The target is an SIS domain-containing protein from Catenibacterium.

Target sequence: MKLIQKLIQDIKQANKVYLYAHGDVRSVCYNIQRELQIYDIQTIICDADFNKDYHFLDNDLLIVLSTNGHSFHYNKRVIKRIKESHVDQWLITCNESITLCQNQIIVPLLDEKYSEYIIKYMIDILLLELQN

Starting nanobody, numbered sequentially along the chain: QVQLQESGGGLVQPGGSLRLSCAASGSISSNNYMGWYRQTPGNQRELVATINSEGYTRYADSLKGRFTISRENAENTVYLQMNSLKPEDTAIYYCKYFGPPRDGDEDDYWGQGTQVTVSS

Computed backbone of the complex, before any changes:
């Protein structure tokens, strides 16, 4: 509850919201971009390889989505670039063992096969709260 | 590239009505949203209404059904019917086009704005 409200506040105050995800969960980034566009909140969906040089400003925001962290396990370069960026960061994941961003939301999960669905559902709830 | 042509603004008395139009031209995607936003001096631009290519609409809560957005897909034109106008509706009204979500920057465009003034 408190973390979700903090994330909503950070989104509303951000200059630009950068969205990063790899694999199937990237579809959630597109849903987020559409909803933020409606509220005139600028969004940038980062390339899947996280290779582009994103010149983050002080009040930009980076939101990272990962179901179980497998993409991070195989790509240490992306982890390093995220950790070395000087931008406020959020990670939303089902894997409580990941420590990557300053702020993290761990979505409870009983079975890994549902991780994508649970993250999509949590994001839908968050987006409904933006309307208020 | 997308160009937006707004029209229909003007001066109207309280309680009156206006109908705004916005025609989109250029590289129009089949899966797009269009909408109306408004802005008064010194304030942030705020949502009025959006409509997608399938006719699904969303309105700012504060408008309480006084405004209706509609769409003519054959002409890529959206309309905003504004009824029971109040002085606080005085603003510059902007049309916005935004295409499908995509990697990188948003694919959106703004019109030049049309002034609506509600005064006796």
């Amino acid at each position: 509850m408190k973390l979700i409200q903090k994330l909503i506040q950070d989104i509303k105050q951000a200059n630009k919201v950068y969205l990063y995800a790899h694999g199937d969960v990237r579809s959630v980034c597109y849903n987020i971009q559409r909803e933020l566009q409606i509220y005139d909140i600028q969004t940038i969906i980062c390339d899947a390889d996280f290779n582009k040089d994103y010149h983050f400003l002080d009040n930009d925001l980076l939101i990272v989505l990962s179901t179980n962290g497998h993409s991070f396990h195989y790509n240490k370069r992306v982890i390093k670039r995220i950790k070395e960026s000087h931008v406020d960061q959020w990670l939303i994941t089902c894997n409580e063992s990941i420590t990557l961003c300053q702020n993290q939301i761990i979505v409870p999960l009983l079975d890994e096969k549902y991780s994508e669905y649970i993250i999509k559902y949590m994001i839908d709830i968050l987006l409904l709260e933006l309307q208020n | 590239q997308v160009q937006l042509q707004e029209s229909g603004g003007g001066l109207v008395q309280p309680g009156g009505s206006l109908r705004l139009s916005c025609a989109a031209s250029g590289s129009i995607s089949s899966n797009n949203y269009m909408g109306w936003y408004r802005q008064t001096p010194g304030n942030q631009r705020e949502l009025v209404a959006t409509i997608n290519s399938e006719g699904y609409t969303r309105y700012a809560d504060s408008l309480k059904g006084r405004f209706t957005i509609s769409r003519e897909n054959a002409e890529n034109t959206v309309y905003l019917q504004m009824n029971s106008l109040k002085p606080e509706d005085t603003a510059i009204y902007y049309c916005k086009y935004f295409g499908p979500p995509r990697d990188g920057d948003e694919d959106d465009y703004w019109g030049q704005g049309t002034q609506v003034t509600v005064s006796s």

All structures and binding changes described here are computed predictions, not laboratory measurements.

## Variant 1: D105A

The CDR3 substitution D105A is predicted to bind better than the starting design. The aspartate only grazes target residues Q33, T43 and I44, and the alanine does the same, so the contacts do not explain the gain. One possibility is that a carboxylate near the interface gives up some solvation without finding a partner, a cost that alanine avoids. This variant becomes the incumbent, the design against which the next is compared.

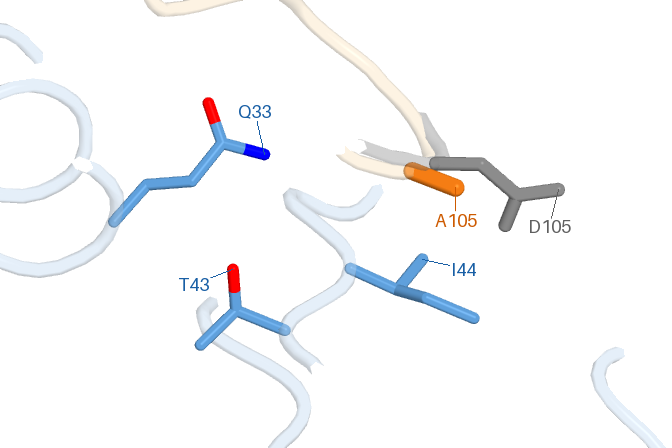
D105A beside target Q33, T43 and I44, with the old side chain in gray, the new one in orange and target residues in blue. The close-ups each come from a single predicted structure, whose polar contacts are dashed; only those that persist from model to model count as bonds in the text.

## Variant 2: P101L and R102L

Together, P101L and R102L in CDR3 are computed to be strongly unfavorable. In the incumbent, P101 rests against Y30 and R34 on a target helix, and the backbone of R102 hydrogen bonds to target Q33. The variant yields no reliable model of the complex. Leucine could in principle make the same backbone bond, but it lacks proline's ring, so the loop may lose a useful constraint. The two effects cannot be separated, and neither leucine is kept.

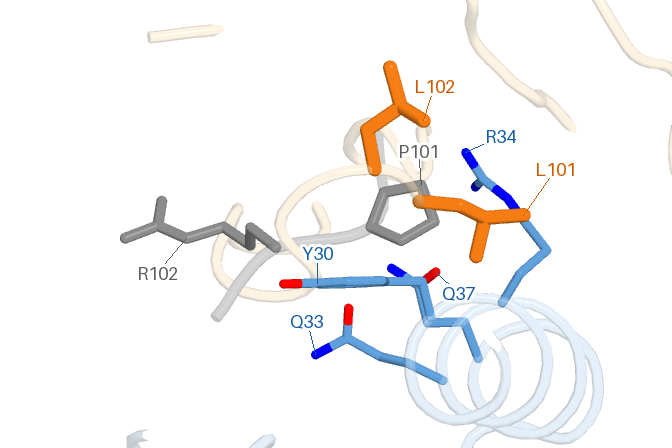
P101L and R102L laid onto the incumbent's pose, with target Y30, Q33, R34 and Q37.

## Variant 3: Y33F

In CDR1, Y33F is predicted to be neutral. Tyrosine and phenylalanine both pack against target R34, which suggests that the aromatic ring supplies the contact and the hydroxyl adds little. The incumbent keeps its tyrosine.

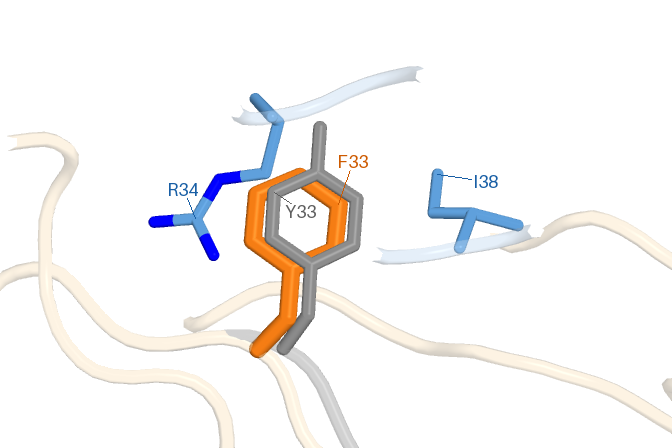
Y33F with target R34 and I38.

## Variant 4: R102K and D103E

The conservative CDR3 pair R102K and D103E is predicted to be beneficial. K102 preserves the backbone hydrogen bond to target Q33. At position 103, aspartate formed a salt bridge with target R26 and both packed against and hydrogen bonded to target Y30. Glutamate, one methylene longer, retains the salt bridge but leaves Y30 to lie against target D47. Nearby, binder E106 loses its packing on target Q42 and a hydrogen bond to target T43.

The longer acid may reach R26 more comfortably, although the gain cannot be assigned to either substitution alone. Both are carried forward.

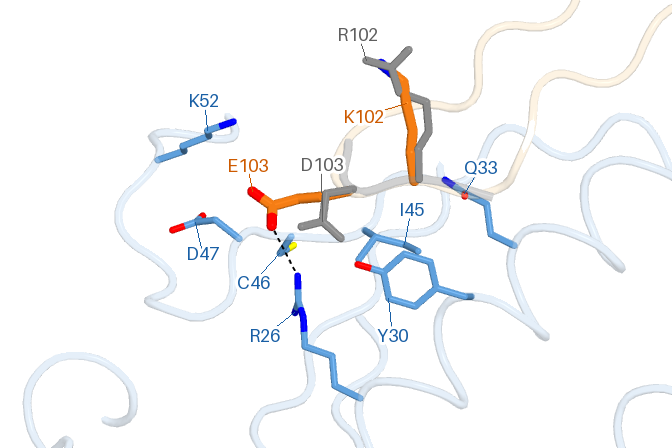
R102K and D103E with target R26, Y30, Q33, I45, C46, D47 and K52.

## Variant 5: Y33S and P101D

Combining Y33S in CDR1 with P101D in CDR3 is predicted to be highly deleterious. Both original rings pack on target R34, and the proline also meets target Y30. No dependable pose emerges after their replacement. An aspartate might seem a natural partner for arginine, but the result suggests that charge does not make up for the lost ring surfaces and loop rigidity. The incumbent stands.

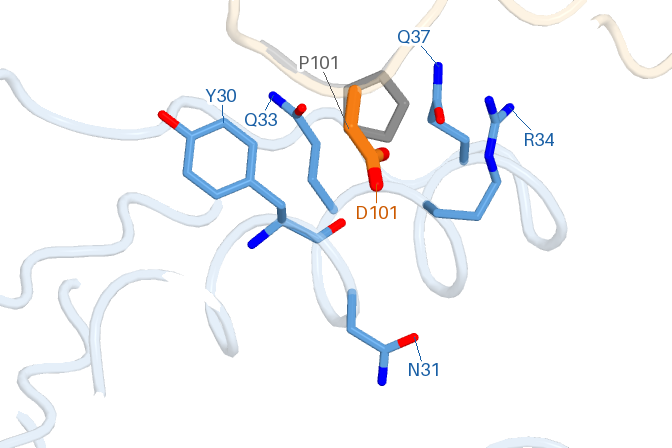
P101D laid onto the incumbent's pose, with target Y30, N31, Q33, R34 and Q37.

## Variant 6: K96S and F98W

With K96S and F98W in CDR3, the nanobody is predicted to bind much worse. K96 normally hydrogen bonds to the backbone of target Q37 and forms a salt bridge with target D40, while F98 lies on target Q37 and I38. The variant cannot be placed with confidence. Serine has neither the reach nor the charge of lysine, and tryptophan may be a poor fit for the space phenylalanine fills. Either could account for the loss, and both are discarded.

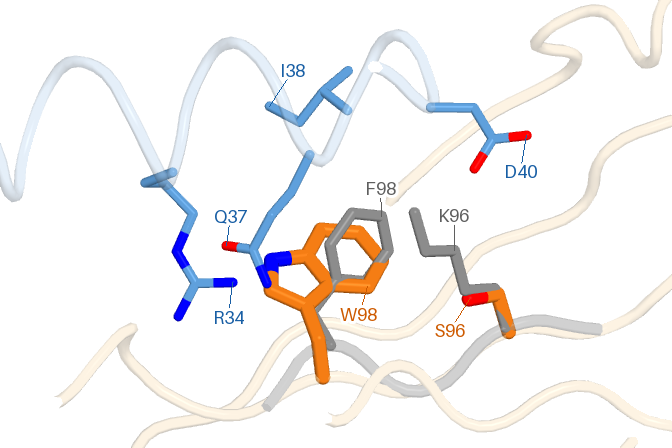
K96S and F98W laid onto the incumbent's pose, with target R34, Q37, I38 and D40.

## Variant 7: F98Y and E103D

The pairing of F98Y with E103D is computed to be very unfavorable. The binding mode becomes uncertain, so it is unclear what remains of F98's packing on target Q37 and I38, or of E103's contacts with target R26 and D47. Aspartate at 103 was compatible with the earlier designs, which casts suspicion on the hydroxyl added at 98. That is only an inference, since aspartate has not been tested alone alongside K102. The incumbent is unchanged.

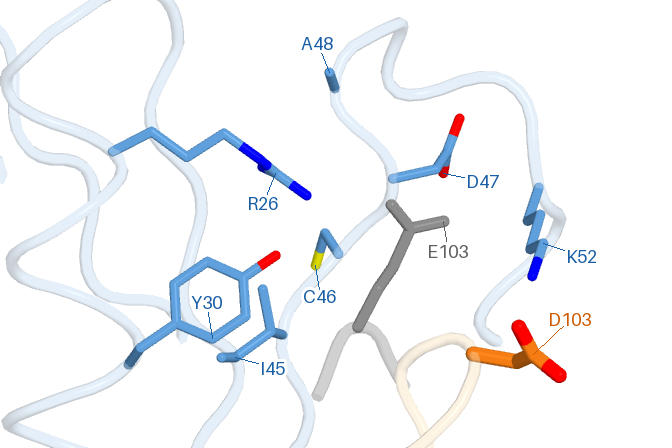
E103D laid onto the incumbent's pose, with target R26, Y30, I45, C46, D47, A48 and K52.

## Variant 8: G99S

The single CDR3 substitution G99S is predicted to bind far worse. In the incumbent, the glycine backbone hydrogen bonds to target Q37. Serine makes no consistent contact with the target, and binder P101 also loses its packing on target R34. Glycine permits backbone angles and close approaches that other residues resist, so even a small side chain may distort this stretch of the loop. G99 is retained.

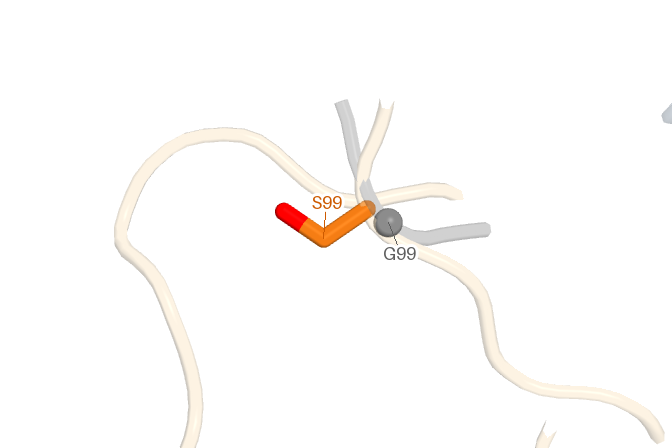
G99S, with no target residue near enough to be drawn.

## Variant 9: G99L

At the same position, G99L is predicted to be strongly deleterious. The backbone hydrogen bond to target Q37 gives way to a glancing contact, and the nanobody shifts on the target. Binder F98 comes off target I38, while binder G104 and D108 lose hydrogen bonds to target Q33 and Q37, respectively. That polar serine and nonpolar leucine both fare badly suggests that the difficulty lies in having a side chain at all. Glycine stays.

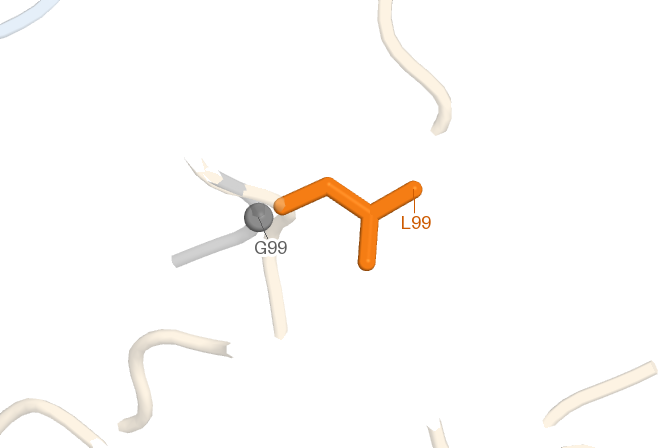
G99L, with no target residue within drawing range.

## Variant 10: G99E and K102L

Introducing G99E with K102L is computed to be highly unfavorable. The original residues use their backbones to hydrogen bond to target Q37 and Q33, respectively, and without them no convincing pose is found. The preceding substitutions at 99 suggest that losing glycine could be sufficient, which leaves the effect of L102 unresolved. Neither change is adopted.

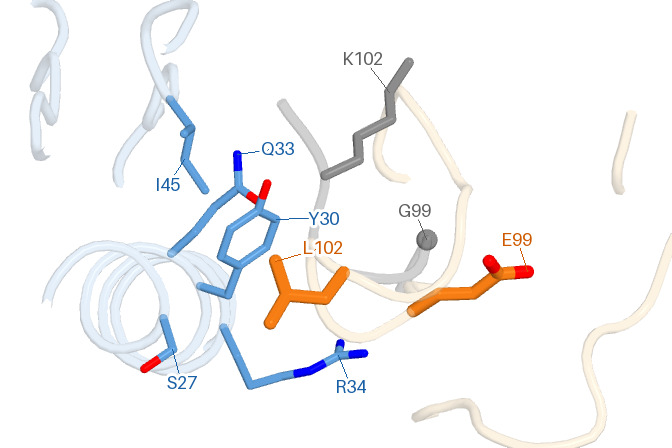
G99E and K102L laid onto the incumbent's pose, with target S27, Y30, Q33, R34 and I45.

## Variant 11: R58S

In CDR2, R58S is predicted to bind much worse. The arginine does two jobs, forming a salt bridge with target E35 and packing against target I38. Serine is too short and uncharged to reproduce either, and the complex is no longer modelled reliably. Because this substitution is made alone, it is good evidence that the predicted interface depends on R58, which remains in place.

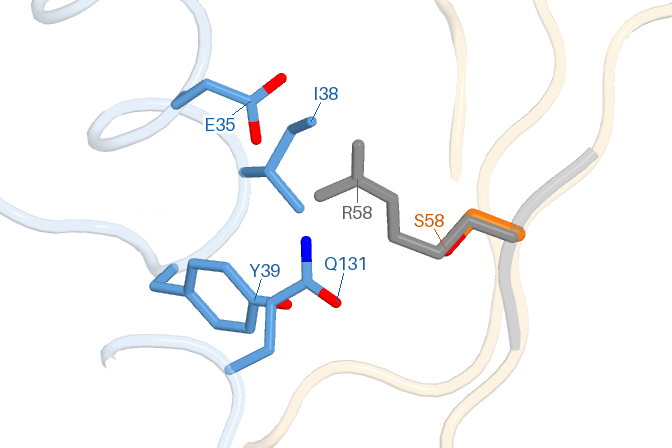
R58S laid onto the incumbent's pose, with target E35, I38, Y39 and Q131.

## Variant 12: F98Q and G104S

The CDR3 substitutions F98Q and G104S are together predicted to be severely deleterious. F98 covers target Q37 and I38. G104 uses its backbone to hydrogen bond to target Q33 and to the backbone of I45, in a target strand. The variant has no well-defined pose. Glutamine may match the nonpolar I38 poorly, and serine may hinder the close approach to the strand, but their contributions are not separable. The incumbent is retained.

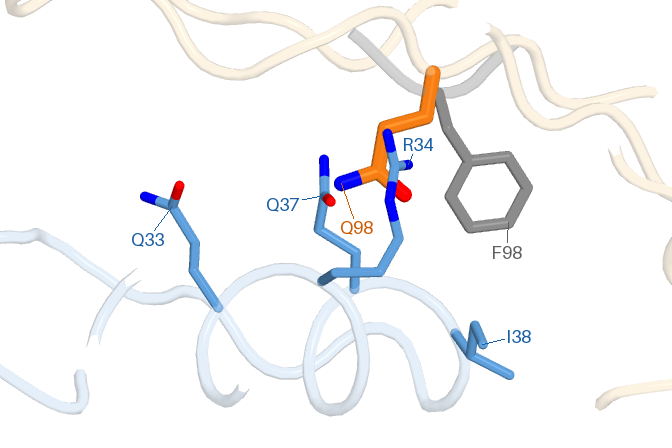
F98Q laid onto the incumbent's pose, with target Q33, R34, Q37 and I38.

## Variant 13: R58Y and P101K

A variant carrying R58Y in CDR2 and P101K in CDR3 is predicted to bind far worse. Its placement on the target is unreliable. Tyrosine might pack on target I38, but it cannot replace arginine's salt bridge to target E35. Lysine, meanwhile, puts a flexible, positive side chain where proline rested against target Y30 and the positive R34. Both are plausible liabilities, and both are dropped.

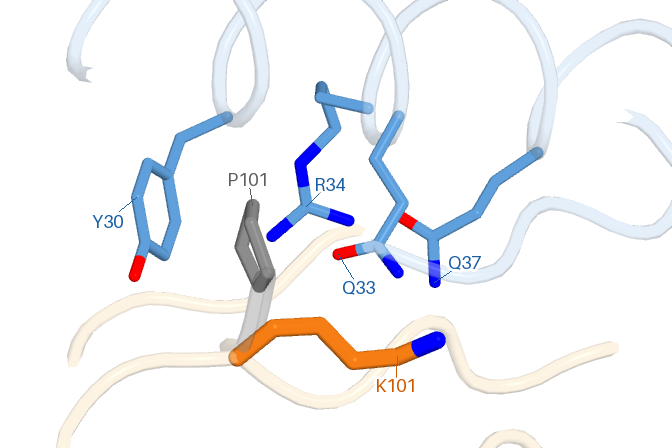
P101K laid onto the incumbent's pose, with target Y30, Q33, R34 and Q37.

## Variant 14: F98V and P101K

Pairing F98V with P101K is computed to be unfavorable. The nanobody adopts a different pose, in which both new residues pack on target D58 and K101 hydrogen bonds to the backbone of target H86. These contacts replace those of F98 with target Q37 and I38 and of P101 with target Y30 and R34. The smaller penalty than in variant 13 therefore does not show that the original site tolerates either residue. The incumbent holds.

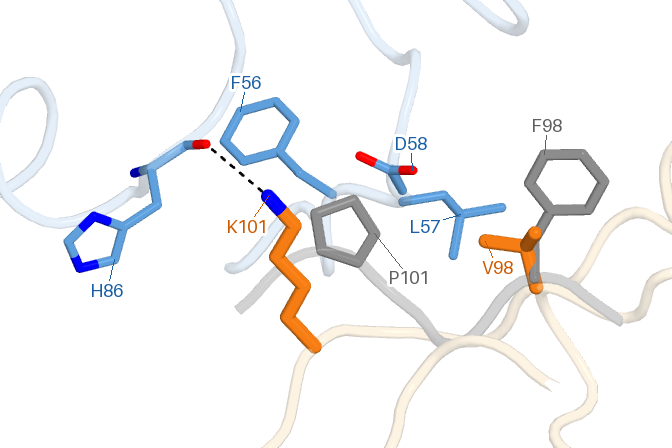
F98V and P101K, with the old binder laid onto the new pose, beside target F56, L57, D58 and H86.

## Variant 15: E106V and D108Q

Toward the end of CDR3, E106V with D108Q is predicted to bind better. Valine packs on target Q33 and Q37 as glutamate did, suggesting that this contact needs no charge. At 108, aspartate's hydrogen bond to target Q37 is exchanged for one from glutamine to target Q42. Binder framework residue Y37 also gains packing on target D40. Removing two negative charges may ease the approach to this acidic residue, though neither substitution is tested alone. Both are kept.

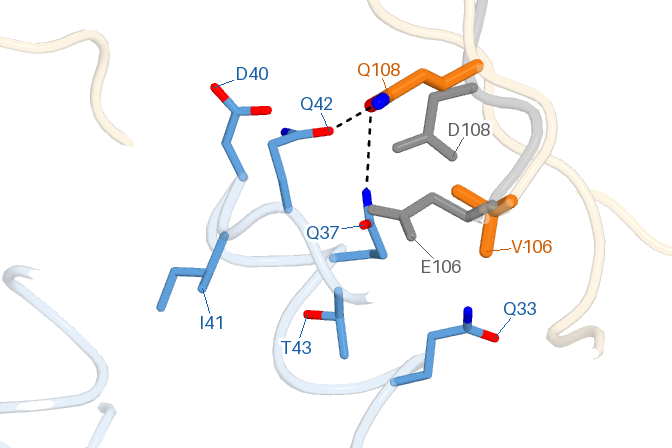
E106V and D108Q with target Q33, Q37, D40, I41, Q42 and T43.

## The final design

Variant 15 is the best design overall, combining R102K, D103E, D105A, E106V and D108Q. It is predicted to bind far better than the starting nanobody, with a confidently modelled interface.

Final sequence: QVQLQESGGGLVQPGGSLRLSCAASGSISSNNYMGWYRQTPGNQRELVATINSEGYTRYADSLKGRFTISRENAENTVYLQMNSLKPEDTAIYYCKYFGPPKEGAVDQYWGQGTQVTVSS

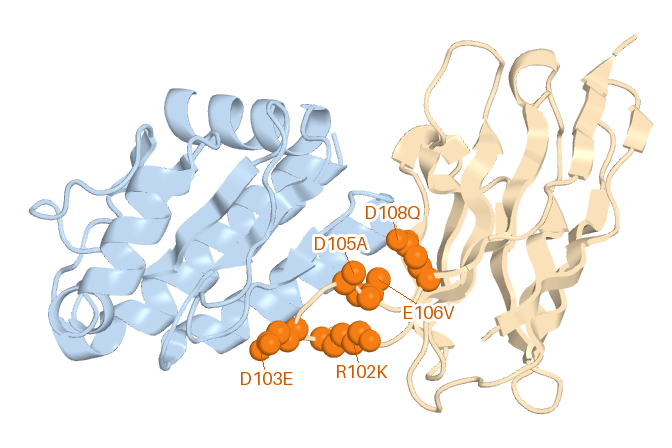
The whole final complex, with the target in pale blue, the binder in pale orange and side chains that differ from the start as orange spheres.

## What the target favors

The predictions favor a binder that covers the target helix from R26 to Y39 and reaches the adjoining loop and strand. Target I38 is a focus of packing, met by binder F98, R58 and framework residues Y37 and L47. Target R34 is met by P101 and an aromatic ring at binder position 33, either tyrosine or phenylalanine.

Around this packing, the favored charges are complementary: binder R58 for target E35, K96 for target D40, and E103 for target R26 and, in the final model, K52. The binder's backbone at 102 and 104 hydrogen bonds to target Q33, and G104 also pairs with the backbone of target I45. At binder positions 105, 106 and 108, uncharged residues are favored over the original acids, with the last two tested only together.

The clearest changes to avoid are adding a side chain at binder G99 and shortening R58 to serine. Every variant that replaces binder K96, F98, P101 or G104 is also predicted to bind worse, so these are best preserved, although the evidence for each comes only from paired substitutions.